# Side-chain changes in a minibinder against a TonB C-terminal domain-containing protein

The target is a TonB C-terminal domain-containing protein from Betaproteobacteria.

Target sequence: MSSPPKTKEQSAETGPLNKSTSIAAAPAAAPASTQQASGGSNSWEGKILARLERFRRYPTASRIRGDEGVAYLRIKINREGQVLAAKLERSSGVPALDRAALEALERAAPLPRIPPERPDEAELLVPFEYFIN

Starting binder sequence: SKEEFLRRLEEVYETRFKAGKITPDEDIYELLLLLEEDEEIEVLWKFLAKVFEDKEKVASAIRTFLKRRGLSNGEINEFIRQFREAWDRYR

In silico complex, binder last:
């Protein structure tokens, strides 16, 4: 299950944690404490993903070895888009790819501002995908 | 570390040389597979320039390997350009 979750599974889907529950389709059981960053290009989440992709770099050594995977970072940001905390929630299985994801986040900060209708802090679960084909 | 990586390169190359497997293609493929970090790439380039004589034969082997790994032609061309620059700088 290295594929990114589907959009429905990437919305406010938390509750009991699992691939189906960590990207839970049960909004009432999934408080808005964690969101899969999966929105469209015009949404705030979509802008975050677009910015992170802009700074993502696939390590050349990893390409040469044929290493692929998805690293999931759990990030906490403030209204200004500053990263308050970042955690590798799920490893890609390749340490170099995991480090590349954390470095991409560092380069991309500050992220797009949190919209005024949301709380002053947000926590997102963000996939960093590394695939050659 | 770069020193540890260099020792691994030397061990693999000497082992293959002693085993009579002196085919630049296979030797280069084996060495490429030792990479784990991007900082090791420059060490690899310098090593290849040191132990091989024919820059273009090495470049051809690298290109063949990268194509098999699914890199795009643009990515491969940039990688080969960097290899040639490093080779010329070291040799």
């Amino acid at each position: 299950m290295s594929s990114p979750p589907k959009t429905k599974e990437q919305s406010a889907e938390t509750g009991p944690l699992n691939k189906s529950t960590s990207i839970a389709a049960a909004p009432a059981a999934a408080p808005a404490s964690t969101q899969q960053a999966s929105g469209g290009s015009n949404s705030w989440e979509g802008k975050i993903l677009a910015r992170l992709e802009r700074f993502r770099r696939y390590p050349t050594a990893s390409r040469i070895r044929g290493d692929e995977g998805v690293a999931y970072l759990r990030i906490k940001i403030n209204r200004e888009g500053q990263v308050l905390a970042a955690k590798l929630e799920r490893s890609s299985g390749v340490p170099a790819l995991d480090r590349a994801a954390l470095e991409a986040l560092e380069r991309a900060a500050p992220l797009p501002r949190i919209p005024p209708e949301r709380p002053d802090e947000a926590e997102l679960l963000v996939p960093f995908e590394y695939f050659i084909n | 570390s770069k020193e540890e990586f260099l020792r691994r390169l030397e061990e693999v190359y000497e082992t293959r040389f002693k085993a009579g497997k002196i085919t630049p293609d296979e030797d280069i493929y084996e060495l490429l597979l030792l990479l784990e970090e991007d900082e090791e790439i420059e060490v690899l380039w310098k090593f290849l320039a040191k132990v091989f004589e024919d820059k273009e034969k090495v470049a051809s082997a690298i290109r063949t390997f990268l194509k098999r790994r699914g890199l795009s032609n643009g990515e491969i061309n940039e990688f080969i350009r960097q290899f040639r620059e490093a080779w010329d700088r070291y040799r």

All structures and effects on binding described here are computed, and none has been measured.

## 1. Glu37 to Phe, Phe65 to Met

Changing binder Glu37 to Phe and Phe65 to Met is expected to enhance affinity greatly. Loop residue 37 trades a salt bridge with target Arg99 for packing against target Pro95, Ala96 and Arg99, while binder Glu39 takes over the bridge. Met65, like Phe before it, touches target Ile64. Covering a nonpolar patch while keeping a charge pair may explain the gain, though neither change is tested alone. This design becomes the parent sequence.

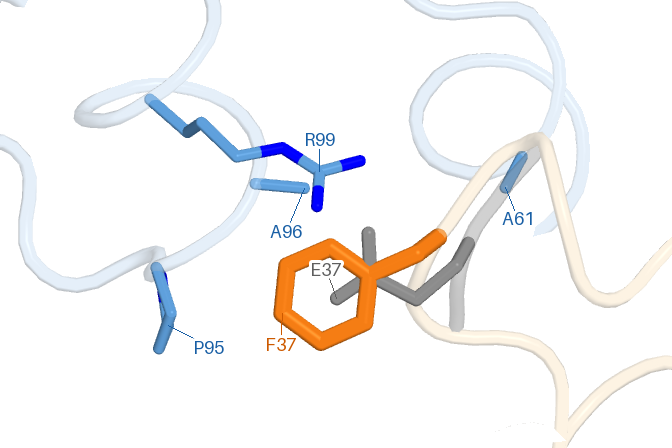
Glu37 to Phe, with the old side chain gray, the new one orange, and target Ala61, Pro95, Ala96 and Arg99 blue. The close-ups each come from a single predicted structure, whose polar contacts are dashed; the text goes by what most predictions agree on, which may be fewer bonds.

## 2. Phe37 to Glu, Glu75 to Tyr

With Phe37 to Glu and Glu75 to Tyr, the design ranks far lower than the parent sequence. Glu37 pairs with target Arg99 again, at the expense of the ring's packing and the binder's Glu39 bridge. In helix 5, Tyr75 hydrogen-bonds to target Thr60 and lies against target Arg63, but cannot reproduce Glu75's salt bridge to that arginine.

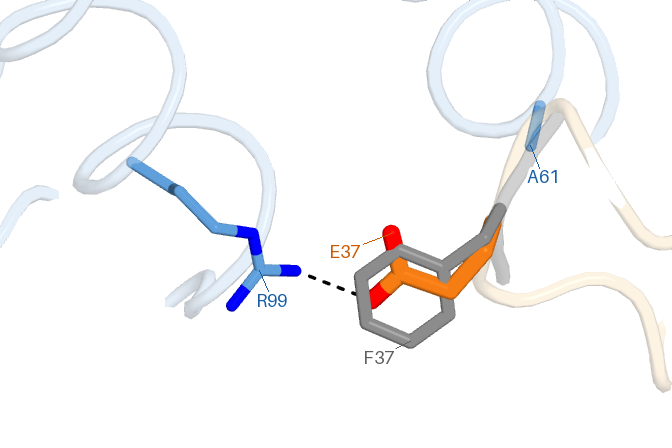
Phe37 to Glu near target Ala61 and Arg99, with the parent overlaid on the new pose.

## 3. Leu33 to Asp, Leu35 to Phe

Leu33 to Asp with Leu35 to Phe is predicted to be very harmful. Both leucines make backbone hydrogen bonds with target Arg65, and Leu35 also rests on target Ile64. The variant cannot be placed reliably, so disruption of this segment by charge or bulk is only an inference.

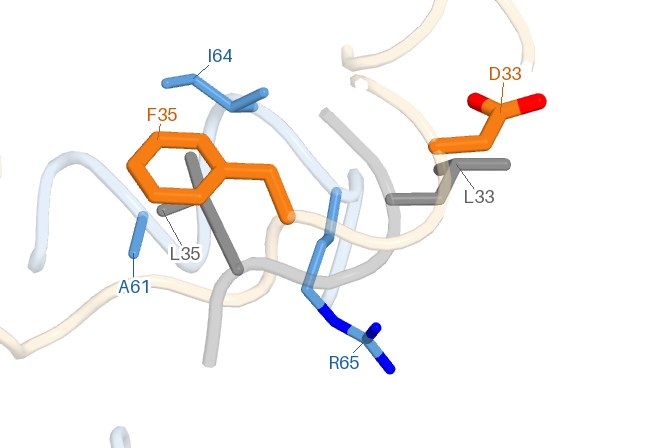
Leu33 to Asp and Leu35 to Phe on the parent pose, near target Ala61, Ile64 and Arg65.

## 4. Leu33 to Tyr, Asp38 to Ile, Phe79 to Arg

The predicted effect of Leu33 to Tyr, Asp38 to Ile and Phe79 to Arg is strongly negative, and the binding mode is uncertain. In the parent, Asp38 of helix 3 pairs with target Arg57 and hydrogen-bonds to the backbone of target Thr60 and Ala61. An isoleucine side chain can do neither. Arg79 also puts charge where a ring covers target Thr60 and Ile64.

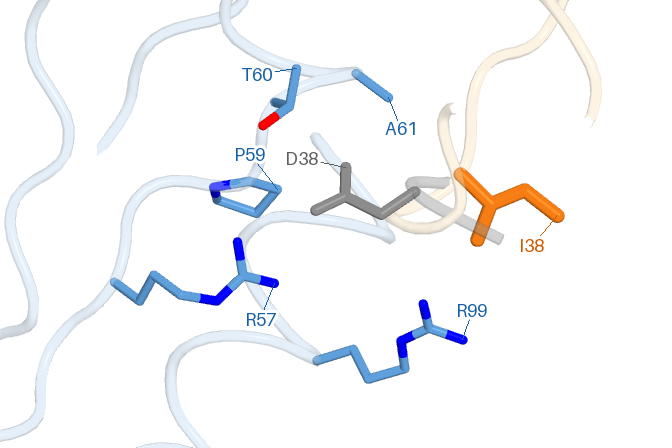
Asp38 to Ile on the parent pose, near target Arg57, Pro59, Thr60 and Ala61.

## 5. Leu33 to Phe, Glu39 to Ile

Together, Leu33 to Phe and Glu39 to Ile are expected to reduce affinity sharply. No dependable complex emerges. Ile39 lacks the charge that pairs with target Arg99, although the larger residue 33 could also be responsible.

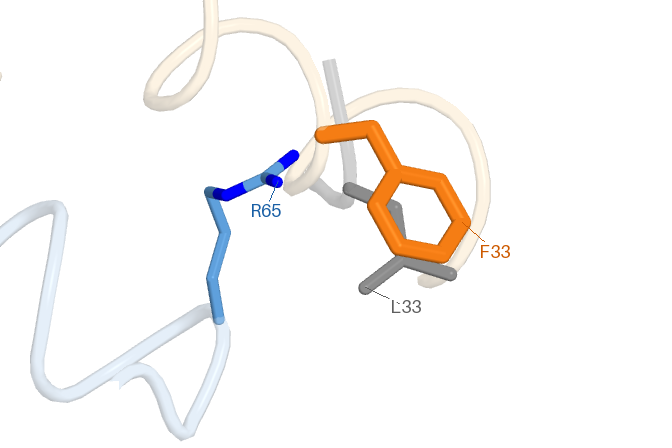
Leu33 to Phe on the parent pose, beside target Arg65.

## 6. Leu33 to Gln, Phe37 to Asp

The design carrying Leu33 to Gln and Phe37 to Asp ranks much lower. Gln33 keeps the backbone hydrogen bond with target Arg65, which points to position 37 as the likelier cause. Like glutamate, Asp37 pairs with target Arg99, while the ring's packing and the binder's Glu39 bridge disappear.

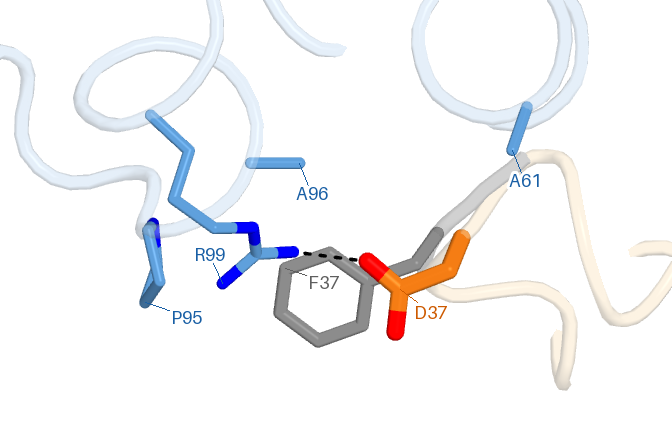
Phe37 to Asp beside target Ala61, Pro95, Ala96 and Arg99.

## 7. Phe37 to Val, Ile41 to Thr, Glu75 to Ser

Phe37 to Val, Ile41 to Thr and Glu75 to Ser have a large negative predicted effect. The pose is unresolved, but all three side chains shrink. This plausibly thins the packing around target Pro95 and Thr60, and serine cannot form a salt bridge with target Arg63.

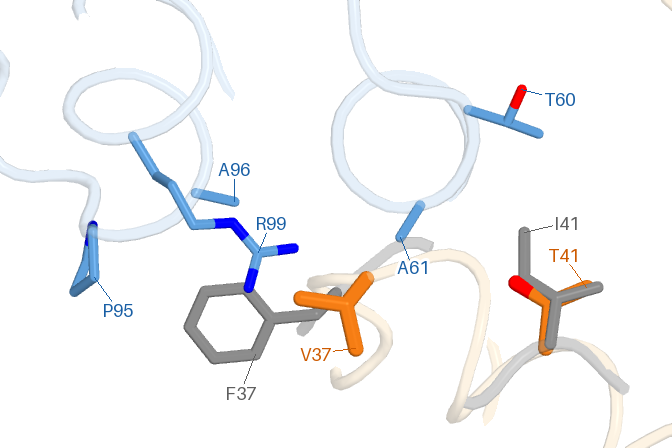
Phe37 to Val and Ile41 to Thr on the parent pose, near target Thr60, Pro95, Ala96 and Arg99.

## 8. Leu35 to Tyr, Arg69 to Trp, Glu75 to Trp

Combining Leu35 to Tyr, Arg69 to Trp and Glu75 to Trp is predicted to be highly harmful. In the parent, Arg69 of helix 4 hydrogen-bonds to the backbone of target Ile64 and Arg65. Bulky rings probably replace these bonds and the Glu75 salt bridge poorly, though no trustworthy pose confirms this.

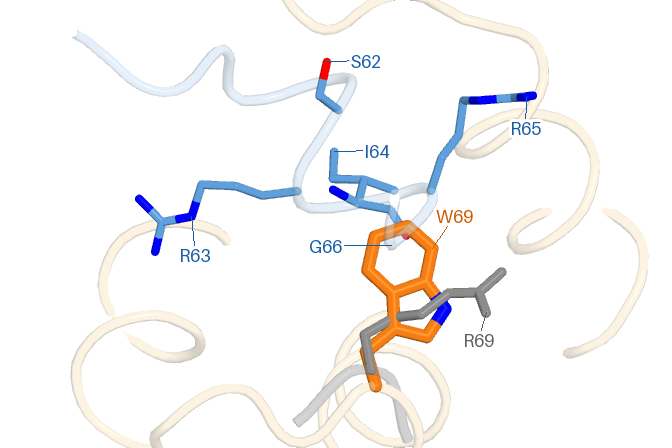
Arg69 to Trp on the parent pose, near target Arg63, Ile64, Arg65 and Gly66.

## 9. Glu36 to Phe, Ile41 to Trp

Glu36 to Phe with Ile41 to Trp ranks far below the parent. Glu36 only grazes the target, whereas Ile41 sits against target Thr60. Tryptophan may be too large there, but the variant's placement is too uncertain to tell.

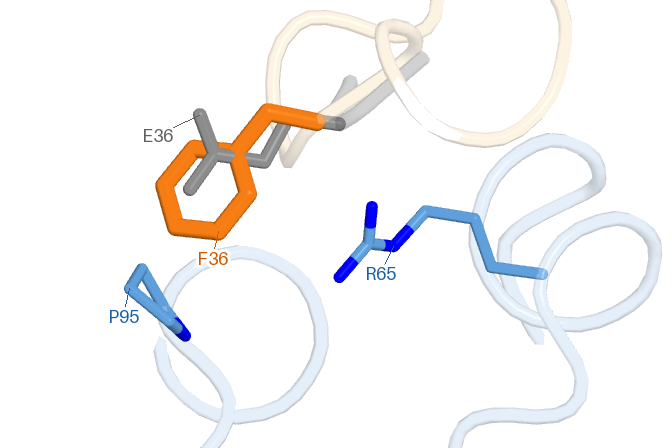
Glu36 to Phe on the parent pose, near target Arg65 and Pro95.

## 10. Phe5 to Ala, Val58 to Ile

Phe5 to Ala and Val58 to Ile are expected to reduce affinity. Neither position holds a steady target contact before or after. Elsewhere, binder Tyr29, Leu33 and Glu36 gain packing, while Leu33 loses its hydrogen bond with target Arg65 and Leu35 leaves target Ile64. These mixed shifts do not clearly explain the result.

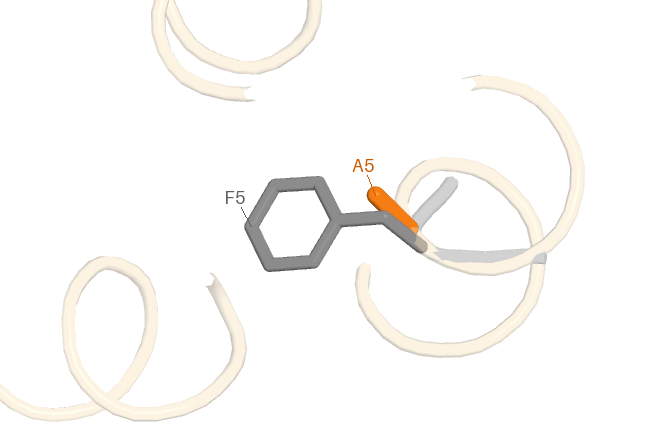
Phe5 to Ala, with no target residue near enough to draw.

## 11. Leu35 to Lys, Phe37 to Arg

For Leu35 to Lys with Phe37 to Arg, the predicted effect is strongly negative. Two nonpolar loop residues become cationic near target Arg65 and Arg99. Repulsion and lost packing are both plausible, although the complex is not modelled with confidence.

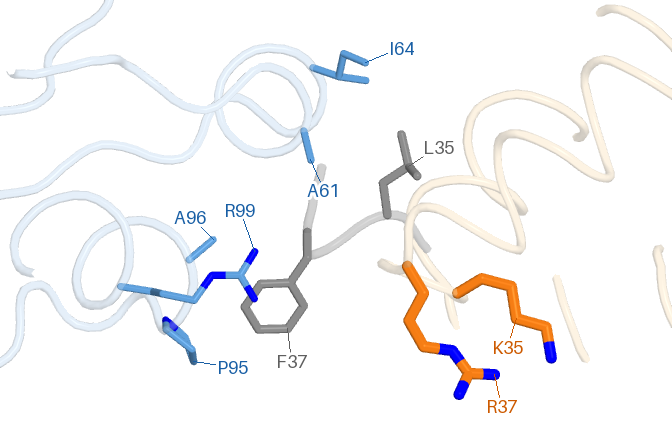
Leu35 to Lys and Phe37 to Arg on the parent pose, near target Ile64, Pro95, Ala96 and Arg99.

## 12. Phe37 to Arg, Asp38 to Met

Pairing Phe37 to Arg with Asp38 to Met is expected to reduce affinity greatly. The binder gives up both the ring on target Pro95 and the carboxylate that engages target Arg57 and the nearby backbone. Either loss might explain why it finds no convincing placement.

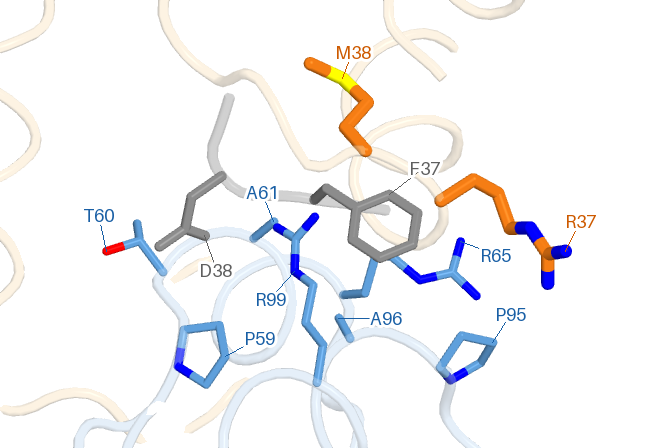
Phe37 to Arg and Asp38 to Met on the parent pose, near target Pro59, Thr60, Pro95 and Arg99.

## 13. Lys21 to Asn, Phe37 to Glu, Arg69 to Lys

With Lys21 to Asn, Phe37 to Glu and Arg69 to Lys, the design ranks much lower. Residue 21 has no lasting target contact, and Glu37 again replaces binder Glu39 as the partner of target Arg99. Lys69 still engages target Arg65 but loses target Ile64, suggesting that an amine cannot span the backbone as arginine's guanidinium does.

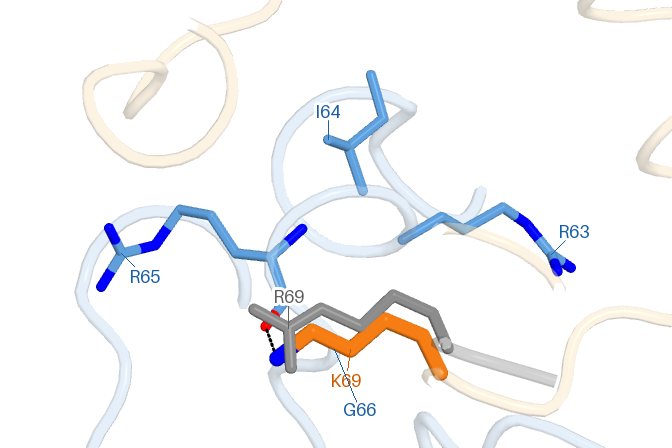
Arg69 to Lys beside target Arg63, Ile64, Arg65 and Gly66.

## 14. Leu48 to Met, Asp54 to Ser, Leu71 to Phe

Leu48 to Met, Asp54 to Ser and Leu71 to Phe are together predicted to be helpful. Loop residue Leu71 only brushes target Arg63 and Ile132, whereas Phe71 lies against target Thr60, Arg63 and Ile64. Binder Leu33 also gains packing with target Arg65. Positions 48 and 54 make no steady target contact, so the broader ring is the likeliest contributor, though it is not isolated. All three changes pass into the new parent sequence.

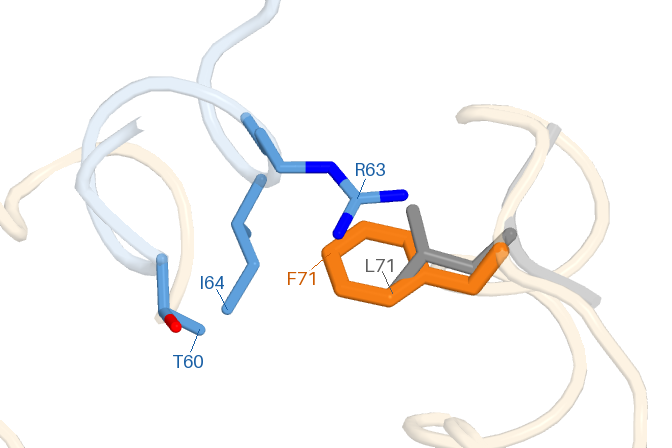
Leu71 to Phe near target Thr60, Arg63 and Ile64, with the previous binder overlaid on the new pose.

## 15. Leu34 to Tyr, Leu35 to Trp, Arg69 to Glu

Leu34 to Tyr, Leu35 to Trp and Arg69 to Glu give a design that ranks far lower than the new parent. Its pose is undetermined. Glutamate cannot donate Arg69's hydrogen bonds to the target backbone, and the added rings may crowd target Ala61 and Arg65.

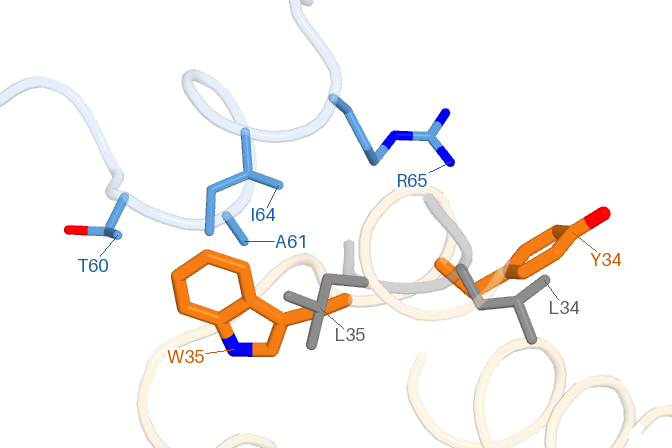
Leu34 to Tyr and Leu35 to Trp on the parent pose, near target Ala61, Ile64 and Arg65.

## 16. Asp27 to Leu, Met65 to Phe

Asp27 to Leu with Met65 to Phe is predicted to be very harmful. Phe65 meets target Ile64 more fully than Met65 now does, but the binder shifts. Its Glu36 gains packing, while Leu33 and Leu35 lose their backbone hydrogen bonds with target Arg65. The rigid ring may force this movement, or residue 27, which has no steady target contact, may act through the fold.

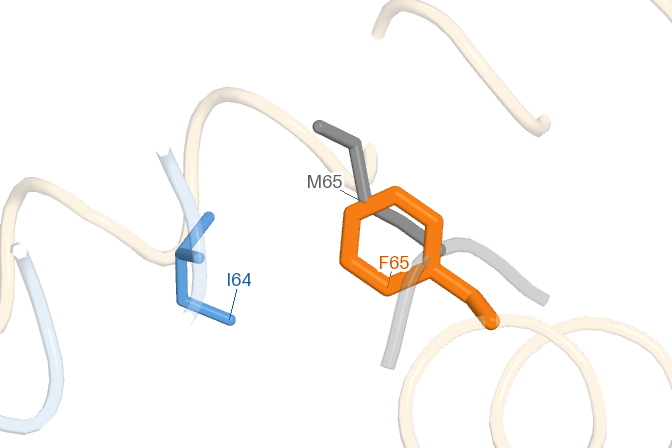
Met65 to Phe beside target Ile64.

## 17. Leu35 to Ile, Glu39 to Pro, Gly70 to Asn

A large reduction in affinity is expected from Leu35 to Ile, Glu39 to Pro and Gly70 to Asn. Proline removes the charge that pairs with target Arg99, and all three changes alter backbone preferences near the interface. Without a reliable structure, the cause remains open.

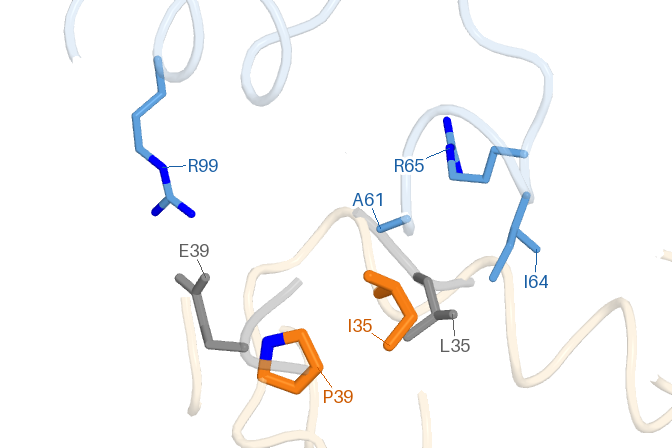
Leu35 to Ile and Glu39 to Pro on the parent pose, near target Ala61, Ile64, Arg65 and Arg99.

## 18. Leu33 to Ile, Asp38 to Glu

The predicted effect of Leu33 to Ile and Asp38 to Glu is strongly negative. Glu38 keeps the salt bridge with target Arg57 but loses the hydrogen bonds to the backbone of target Thr60 and Ala61. The binder moves: its Tyr29 and Glu36 gain contacts, but residues 33 and 35 lose their bonds with target Arg65, and Phe37 leaves target Pro95 and Ala96. Side-chain length at position 38 therefore seems to matter as well as charge.

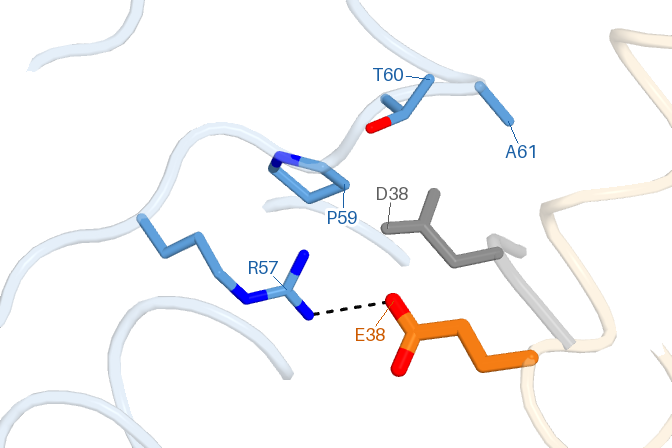
Asp38 to Glu beside target Arg57, Pro59, Thr60 and Ala61.

## What the predictions favor

Design 14 is the best overall and ranks far higher than the start. It carries Glu37 to Phe, Leu48 to Met, Asp54 to Ser, Phe65 to Met and Leu71 to Phe, and its interface is predicted with confidence.

Final binder sequence: SKEEFLRRLEEVYETRFKAGKITPDEDIYELLLLLEFDEEIEVLWKFMAKVFESKEKVASAIRTMLKRRGFSNGEINEFIRQFREAWDRYR

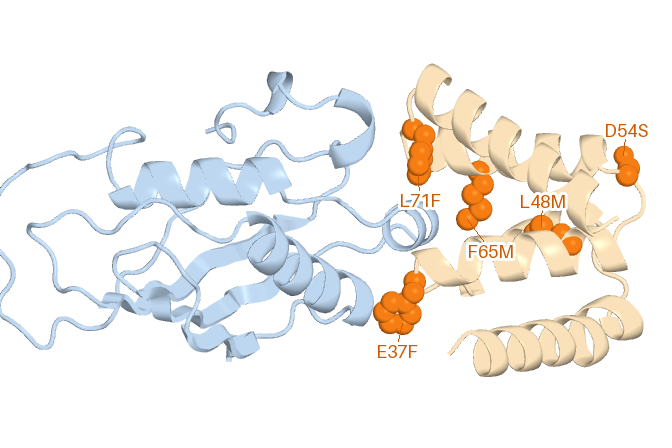
The final complex, with the target pale blue, the binder pale orange and side chains that differ from the start as orange spheres.

Because every design combines changes, preferences at single positions are inferences. The predictions favor aromatic rings at binder position 37, over target Pro95 and Ala96, and at 71 and 79, over target Thr60 and Ile64, where binder Ile41 and Leu66 add nonpolar packing. They also favor acids facing the target's arginines: binder Asp38, Glu39 and Glu75 pair with target Arg57, Arg99 and Arg63, respectively. Hydrogen bonds appear to fix the pose, with the binder's short Asp38 and long Arg69 gripping the target backbone, and its Leu33 and Leu35 making backbone bonds with target Arg65.

The predictions argue against charged or small residues at binder position 37, replacing Asp38 or Arg69 even conservatively, and removing the acids at 39 and 75. Designs that alter Leu33, Leu35 or Ile41 also rank far lower, as does the one that restores phenylalanine in place of Met65.